Nanobody substitutions against a TrmB domain protein

The target was the transcription regulator TrmB N-terminal domain-containing protein from Thermoplasmata, possibly one domain of it: MFTWIFGENPFVKVLDFMTDHLDYDYSVSDIAEYSEVSRPSVYRVLPALLEKGIIAKTREVGNSTMYKLDTGNSVVRQMLKFDFELSRLIAESEKVPQATVQKTSAKKNARPQTRHSGVATFS

The starting nanobody, numbered sequentially rather than by an antibody scheme, was: QVQLQESGGGLVQAGGSLRLSCAASGSTVSGRYMTWYRQAPGKQREWVATMFLGLPDEYASSVEGRFTLSRDNAKNTVYLQMNSLKPEDTAVYYCNLQRHRRHYWGQGTQVTVSS

This is the structural model for those sequences.
């Protein structure tokens, strides 16, 4: 939800992706792809997130370092609660997407699969 | 293809109990949020309760102490145990999963509390 309130700059997009995907760690290439931010921009964003303890390194996989949101950090936990309050504003509004569940046309429109292209968890 | 299916609604006397279920497919219930909303006829949808990953669960003040969240990860299901039901709890109850700026809704389950 952070991109909804703060805009679409690289820092906000990376943060929004990482807060939306708590169960996994990700490489720089994964972060770039799924947040829709260039690899150079991810490399500019990550140091601040690491320094503030918002993300942490988890492991090395081949030549890639993996990163994850640090939910042990109390600031991160407050960020997640704030994100929930933004989500709630949408969910309580008149724009609730039952029509989106059946949405893509009258019938095509409904939850077309609701497959979020590009950034969904790989479940 | 996140899909949510609510069940467990029905008619109950005031003071009674029901347990609602929200079964998920295409995503785990162990995601960041699983949330219950309700909507009575002619009213806006209102928040009821949220199950967080790594945070205490939260409840609307109108239901705190009466409603309890739980989950069964093996069944990929979240439950809302509703005790001490009141006529004002009458509504359609929806479960909600948010993933990557998308809200996924079930079809809703009707709860009716008679006095």
């Amino acid at each position: 939800m952070f991109t909804w309130i703060f805009g679409e700059n690289p820092f906000v997009k990376v943060l929004d992706f990482m807060t939306d995907h708590l169960d996994y760690d990700y490489s720089v290439s994964d972060i770039a792809e799924y947040s829709e931010v260039s690899r150079p921009s991810v490399y500019r964003v990550l140091p601040a997130l690491l320094e503030k303890g918002i993300i942490a390194k988890t492991r090395e996989v081949g030549n890639s370092t993996m990163y994850k949101l640090d939910t042990g950090n109390s600031v991160v936990r407050q960020m997640l609660k704030f994100d929930f309050e933004l989500s709630r504003l949408i969910a309580e509004s008149e724009k609730v997407p039952q029509a989106t569940v059946q949405k893509t046309s009258a019938k095509k429109n409904a939850r077309p699969q609701t497959r979020h292209s590009g950034v969904a968890t790989f479940s | 293809q996140v899909q949510l299916q609510e069940s467990g609604g029905g008619l109950v006397q005031a003071g009674g109990s029901l347990r609602l279920s929200c079964a998920a497919s295409g995503s785990t219930v162990s995601g960041r949020y699983m949330t219950w909303y309700r909507q009575a006829p002619g009213k806006q949808r209102e928040w009821v309760a949220t199950m967080f990953l790594g945070l205490p669960d939260e409840y609307a003040s109108s239901v705190e102490g009466r409603f309890t969240l739980s989950r069964d990860n093996a069944k990929n299901t979240v439950y809302l145990q509703m005790n001490s039901l009141k006529p004002e709890d009458t509504a359609v109850y929806y479960c909600n999963l948010q993933r990557h700026r998308r809200h996924y809704w079930g079809q809703g389950t009707q709860v009716t509390v008679s006095s």

All structures and binding effects described here came from computation, not measurement.

The first variant was Y33V in CDR1. The binder's Tyr33 lay against target Asp83 and Phe84, hydrogen bonding to Asp83 and the Leu80 backbone. The substitution was predicted to weaken binding. No reliable pose emerged, possibly because short, branched valine could not span that stretch of helix.

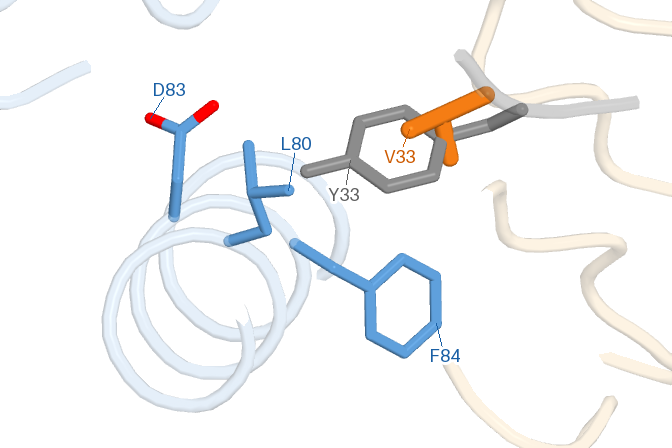
Y33V near target Leu80, Asp83 and Phe84, with the old side chain gray, the new one orange and target residues blue. Here and below, any dashes link polar atoms that lie close in one sampled model; the text goes by what most predictions agree on, which may be fewer bonds.

Y33I put isoleucine in place of the same tyrosine, over target Asp83 and Phe84. It was inferior to the starting design by the score. Placement was again uncertain, suggesting that one more carbon on a branched side chain did not restore the reach.

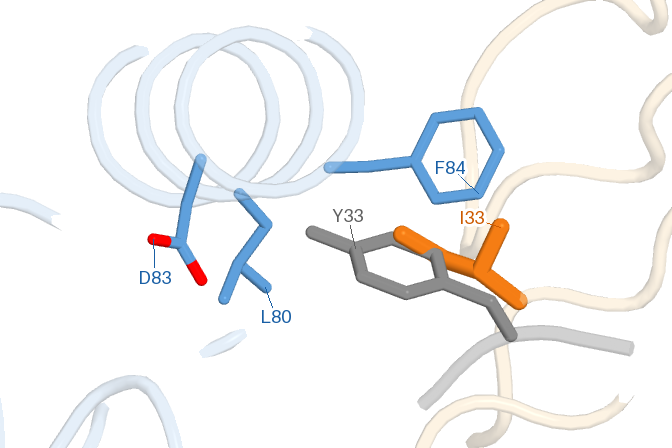
Y33I with target Leu80, Asp83 and Phe84.

Q98F replaced a CDR3 glutamine that touched target Met1. It was predicted to be harmless but no help, and was not kept. In a shifted pose the ring rested on target Ser87, while binder Arg45 left target Val96 and binder Arg101 lost its salt bridge to target Glu8. Gains and losses may have cancelled.

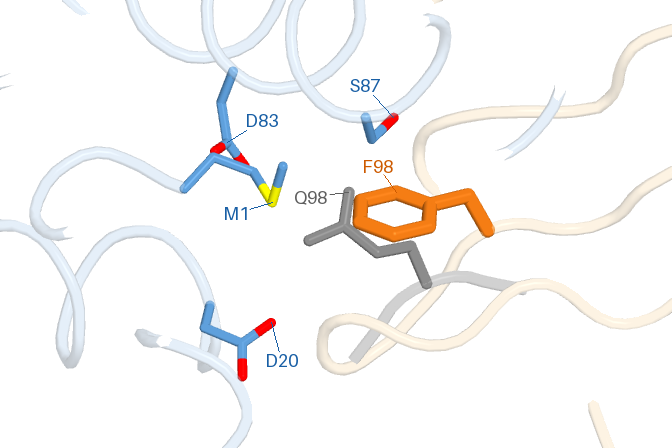
Q98F with target Met1, Asp20, Asp83 and Ser87.

R32Y changed a CDR1 arginine that formed salt bridges with target Asp20 and Asp83, packed against Thr19, Asp20 and Leu22, and hydrogen bonded to the Thr19 backbone. The prediction was weaker binding. The variant could not be placed with confidence, and a bulky, rigid ring perhaps fitted poorly among those residues.

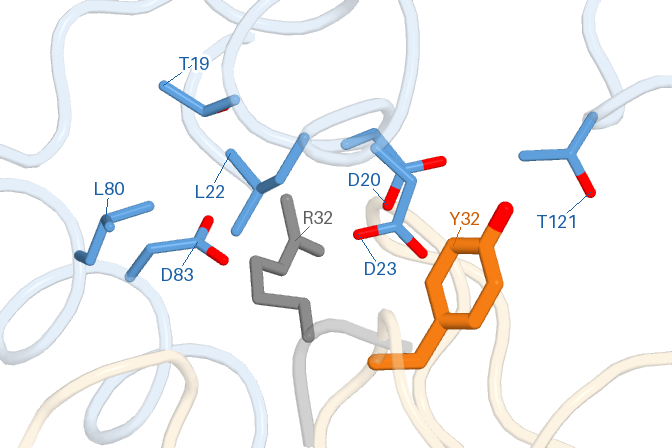
R32Y laid onto the earlier design's pose, with target Thr19, Asp20, Leu22 and Asp83.

Y33E/T50F/R101H altered Tyr33, on target Asp83 and Phe84; CDR2 Thr50, also on Phe84; and CDR3 Arg101, bonded to target Thr3 and Glu8. The combination was predicted to be very harmful. It gave no dependable pose. Glutamate beside target Asp83 could have been repelled, and phenylalanine could have crowded Phe84, but neither effect was isolated.

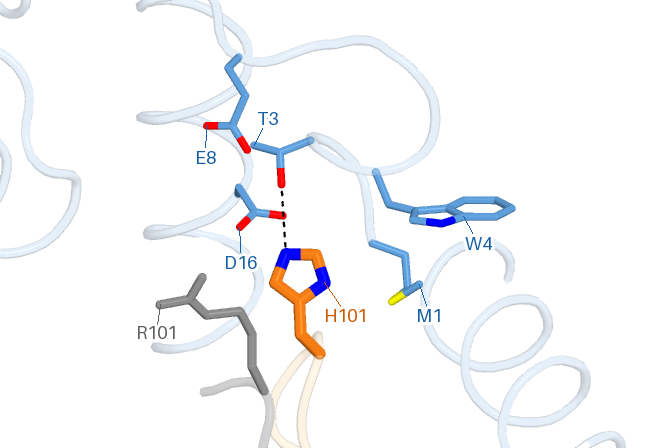
R101H with target Met1, Thr3, Trp4 and Glu8.

Y33F/G54E/L55H removed the Tyr33 hydroxyl near target Asp83 and changed CDR2 residues Gly54, which grazed target Arg77, and Leu55, which lay against Arg77 and Lys81. By the score it was inferior. With no trustworthy pose, contacts could not explain the loss, and the starting design remained the running best.

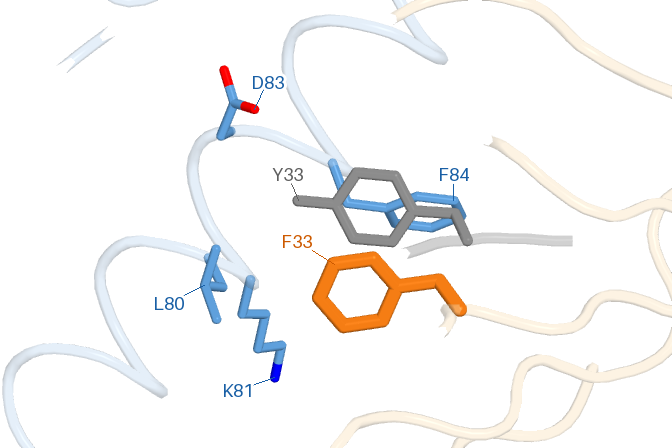
Y33F with target Leu80, Lys81, Asp83 and Phe84.

S30N/H103Q changed CDR1 Ser30, at the edge of target Asp23, and CDR3 His103, which packed against target Ser87 and Ile90 and hydrogen bonded to the Ser87 side chain and backbone. The pair was predicted to strengthen binding and became the running best. Binder Asn30 settled against Asp23, and Gln103 kept the Ser87 bonds, although the pose moved and binder Arg45 left target Val96. Fuller contact with Asp23 or glutamine's flexibility might have been responsible.

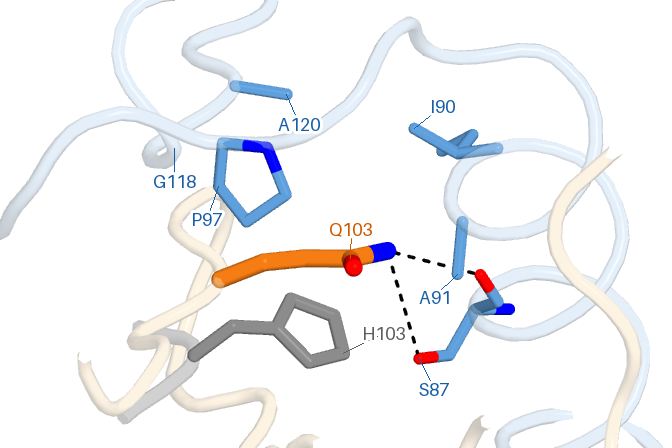
H103Q with target Ser87, Ile90, Ala91 and Pro97.

G54I added a side chain where CDR2 had only brushed target Arg77. This variant was superior by the score and was carried forward. Binder Ile54 packed against target Thr71 and Leu80, and its backbone hydrogen bonded to Arg77. Covering surface that glycine left bare probably outweighed the loss, as the pose adjusted, of binder Arg32's bond to target Thr19.

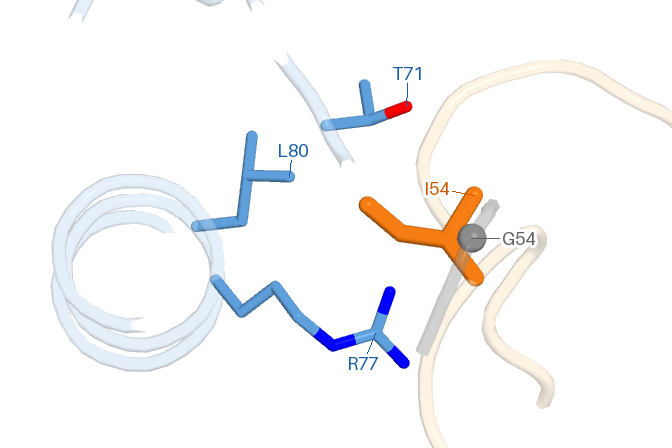
G54I with target Thr71, Arg77 and Leu80.

T35R/E58D/N96Q changed CDR1 Thr35 and CDR3 Asn96, marginal neighbors of target Phe84 and Ser87 respectively, and CDR2 Glu58, which paired with target Lys81 close to the like-charged Glu85. Binding was predicted to weaken greatly. No convincing complex formed. Arginine may have been too large beside Phe84, or aspartate too short for Lys81.

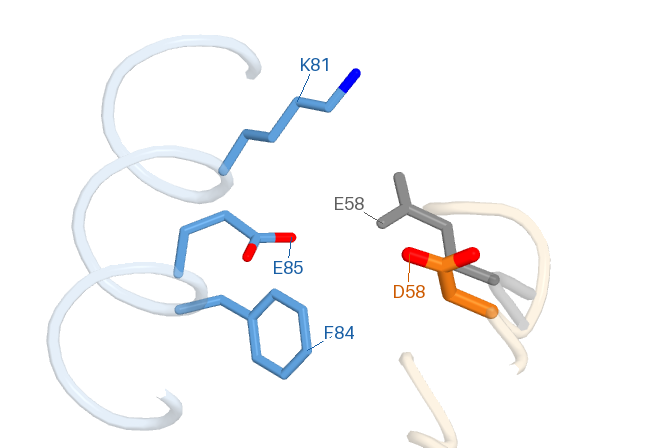
E58D with target Lys81, Phe84 and Glu85.

Y33R replaced the tyrosine, which by now packed against target Asp83, Phe84 and Ser87 and hydrogen bonded to the Asp83 side chain and backbone. Predicted binding was about unchanged, so tyrosine stayed. Binder Arg33 formed a salt bridge with Asp83, lay on Phe84 and bonded to Ser87. In the shifted pose, binder Arg32 lost its salt bridge to target Asp20 and its packing on Leu22, while it and binder Gln98 gained hydrogen bonds to Asp20. A long side chain apparently could stand in for the ring.

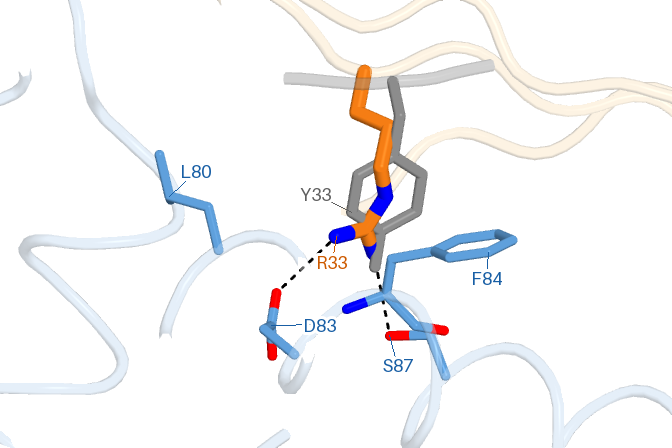
Y33R with target Leu80, Asp83, Phe84 and Ser87.

L55E/Q98Y/Y104Q changed Leu55, on target Arg77 and Lys81; Gln98, now touching target Met1 and bonded to Ser87; and CDR3 Tyr104, which had no lasting contact. The set was predicted to be harmful. Binder Glu55 gained a salt bridge to Arg77 but lacked leucine's packing, Tyr98 engaged Met1 but not Ser87, and Gln104 stayed free. The pose moved, taking binder Ile54 off target Leu80. The new charge pair seemingly did not repay the lost contacts.

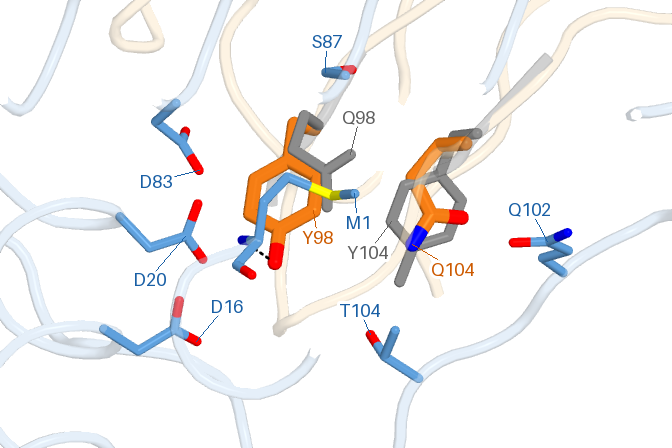
Q98Y and Y104Q with target Met1, Asp20, Asp83 and Ser87.

Y33F was then tried alone, removing the hydroxyl that bonded to target Asp83. It was level with the running best by the score and was not adopted. Despite a shift in pose, the ring still covered target Asp83, Phe84 and Ser87. At least in this background, packing seemed to matter more than the hydrogen bonds.

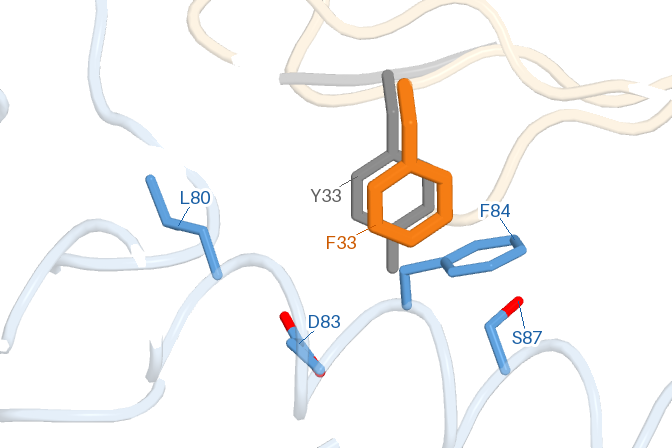
Y33F with target Leu80, Asp83, Phe84 and Ser87.

H100G removed a CDR3 histidine that hydrogen bonded to target Asp20 through both side chain and backbone. The substitution was predicted to be helpful and joined the running best. Binder Gly100 kept the backbone bond to Asp20 and added one to the target's Met1 backbone. Glycine's small size and flexibility probably let the loop settle against the target's N-terminus.

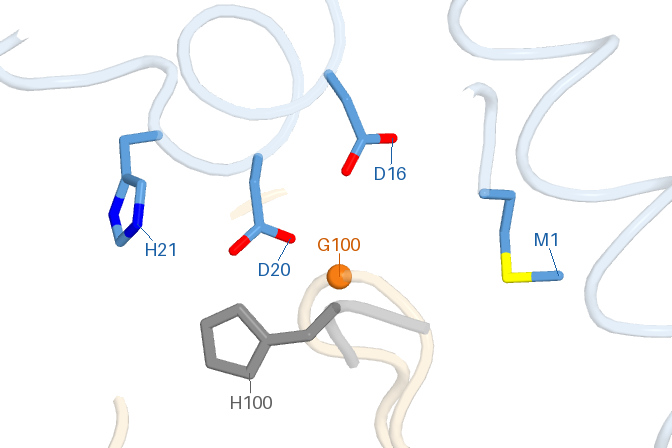
H100G with target Met1, Asp16, Asp20 and His21.

R101S shortened a CDR3 arginine that rested on target Trp4 and formed a salt bridge with Glu8. It was predicted neither to strengthen nor to weaken binding, and arginine was retained. Binder Ser101 hydrogen bonded to target Thr3 in an altered pose, suggesting that the salt bridge was replaceable.

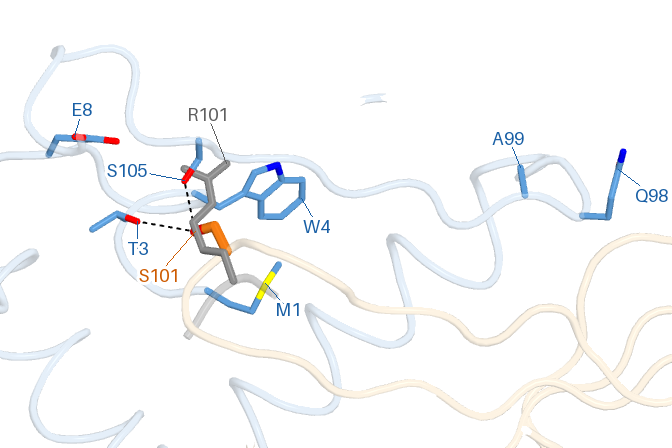
R101S with target Met1, Thr3, Trp4 and Glu8.

G100S/Q103H changed Gly100, with its backbone bonds to target Met1 and Asp20, and Gln103, which bonded to target Ser87 and touched Ile90 and Ala91. The variant was inferior to the running best by the score. Binder Ser100 kept the backbone bonds and added a bond to target Asp16, whereas His103 lost the Ser87 side-chain bond and the Ile90 contact. As the pose moved, binder Tyr37 and Glu58 lost packing on target Arg88 and Lys81, respectively. Poorer fit along that helix was a plausible cause, though either substitution could have produced it.

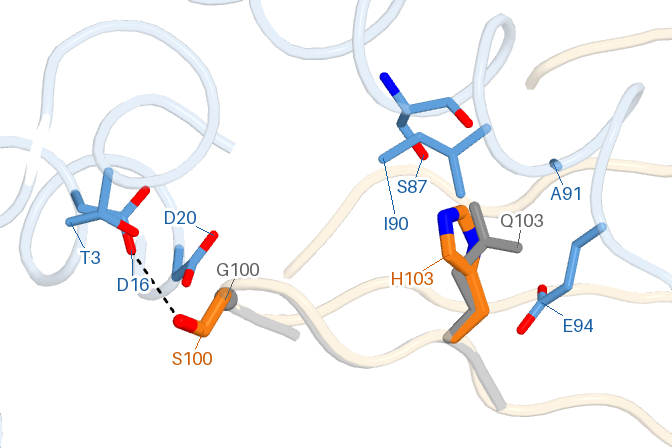
Q103H and G100S, with the old binder laid onto the new pose, beside target Asp16, Asp20, Ser87 and Ile90.

T35I/F52L changed Thr35, just within reach of target Phe84, and CDR2 Phe52, which packed against target Leu80 and Phe84. A large weakening of binding was predicted. The pose became unreliable. Losing the aromatic partner of Phe84 may have mattered, as may extra bulk at binder position 35.

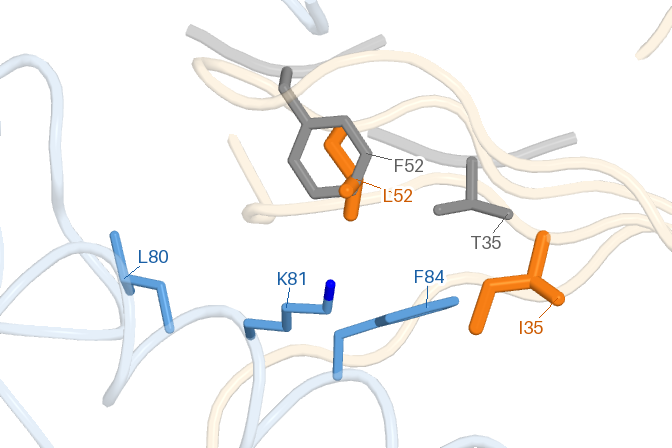
F52L and T35I with target Leu80, Lys81 and Phe84.

R99V/G100F replaced CDR3 Arg99, which formed a salt bridge with target Asp20, and Gly100, bonded to target Met1 and Asp20. It was far inferior by the score. Binder Val99 made no stable contact, and Phe100 lay on target His21 without either backbone bond. Binder Gln98 and Arg101 also lost packing on target Ser87 and Trp4, respectively. The hydrophobic pair probably dislodged the loop from its polar anchors.

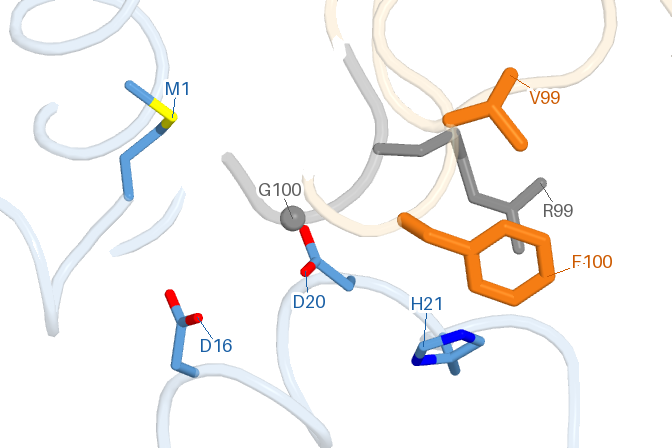
G100F and R99V with target Met1, Asp16, Asp20 and His21.

V29I/R32N/I54A changed CDR1 Val29, which had no persistent contact; Arg32, which paired with target Asp20 and Asp83 and touched Leu22 and Leu80; and Ile54, on target Thr71 and Leu80. Together they were predicted to strengthen binding, and all were kept. Binder Ile29 stayed free, Asn32 bonded to the target's Thr19 backbone and touched Leu22, and Ala54 retained Thr71. In the new pose, binder Gly31 made a backbone bond with target Leu22, and binder Asn30 and Leu53 packed against target Asp23. Smaller side chains may have let the loops seat better, even without arginine's salt bridges, but no single substitution could be credited.

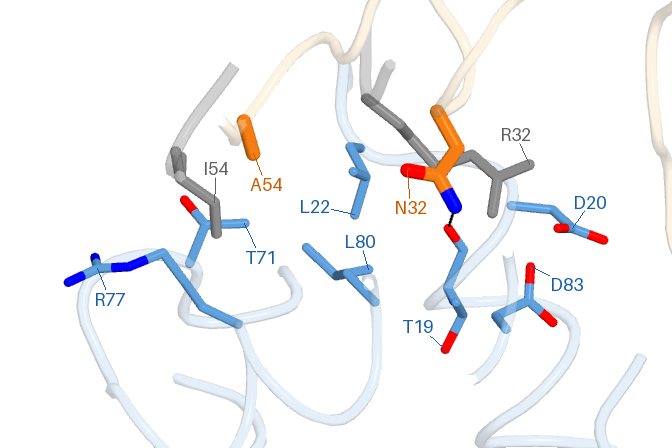
R32N and I54A with target Thr19, Asp20, Leu22, Thr71, Leu80 and Asp83.

That variant was the best overall, with a confidently modelled interface and a score far superior to the start. It differed from the start by V29I/S30N/R32N/G54A/H100G/H103Q.

Its sequence was: QVQLQESGGGLVQAGGSLRLSCAASGSTINGNYMTWYRQAPGKQREWVATMFLALPDEYASSVEGRFTLSRDNAKNTVYLQMNSLKPEDTAVYYCNLQRGRRQYWGQGTQVTVSS

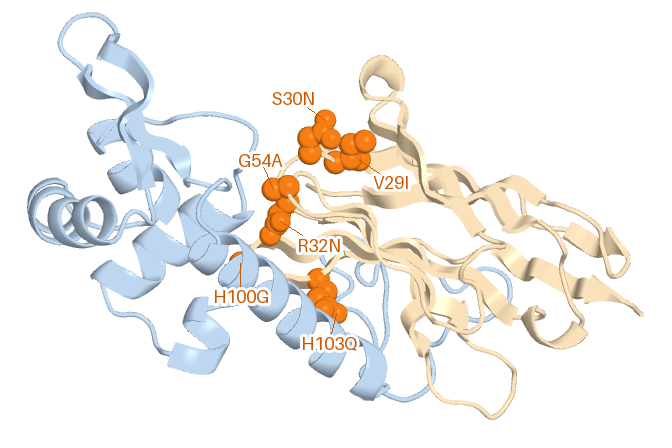
The final complex, with the target pale blue, the binder pale orange and side chains that differ from the start as orange spheres.

The predictions favored a binder that covered the target helix around Asp83, Phe84 and Ser87. Binder position 33 needed reach, with tyrosine, phenylalanine or arginine serving, and Trp47, Thr50 and Phe52 surrounded target Phe84. Binder Leu55 and Glu58 met target Arg77 and Lys81 with packing and a salt bridge, beside a nonpolar residue at 54 touching target Thr71. Further along, binder Gln103 bonded to target Ser87, and framework Tyr37 and Trp105 covered target Ala91, though those framework residues were never varied.

Around target Met1 and Thr19 to Asp23, the predictions favored compact residues and backbone hydrogen bonds: asparagine at binder positions 30 and 32 and glycine at 100, with Arg99 kept beside target Asp20. Salt bridges from binder positions 32 and 101 appeared dispensable. The predictions disfavored valine or isoleucine at 33 and tyrosine at 32. Glutamate at 33, larger residues at 35 or 50, replacement of Phe52 or Leu55, and hydrophobic residues at 99 and 100 also looked worth avoiding, although these were tested only in combinations.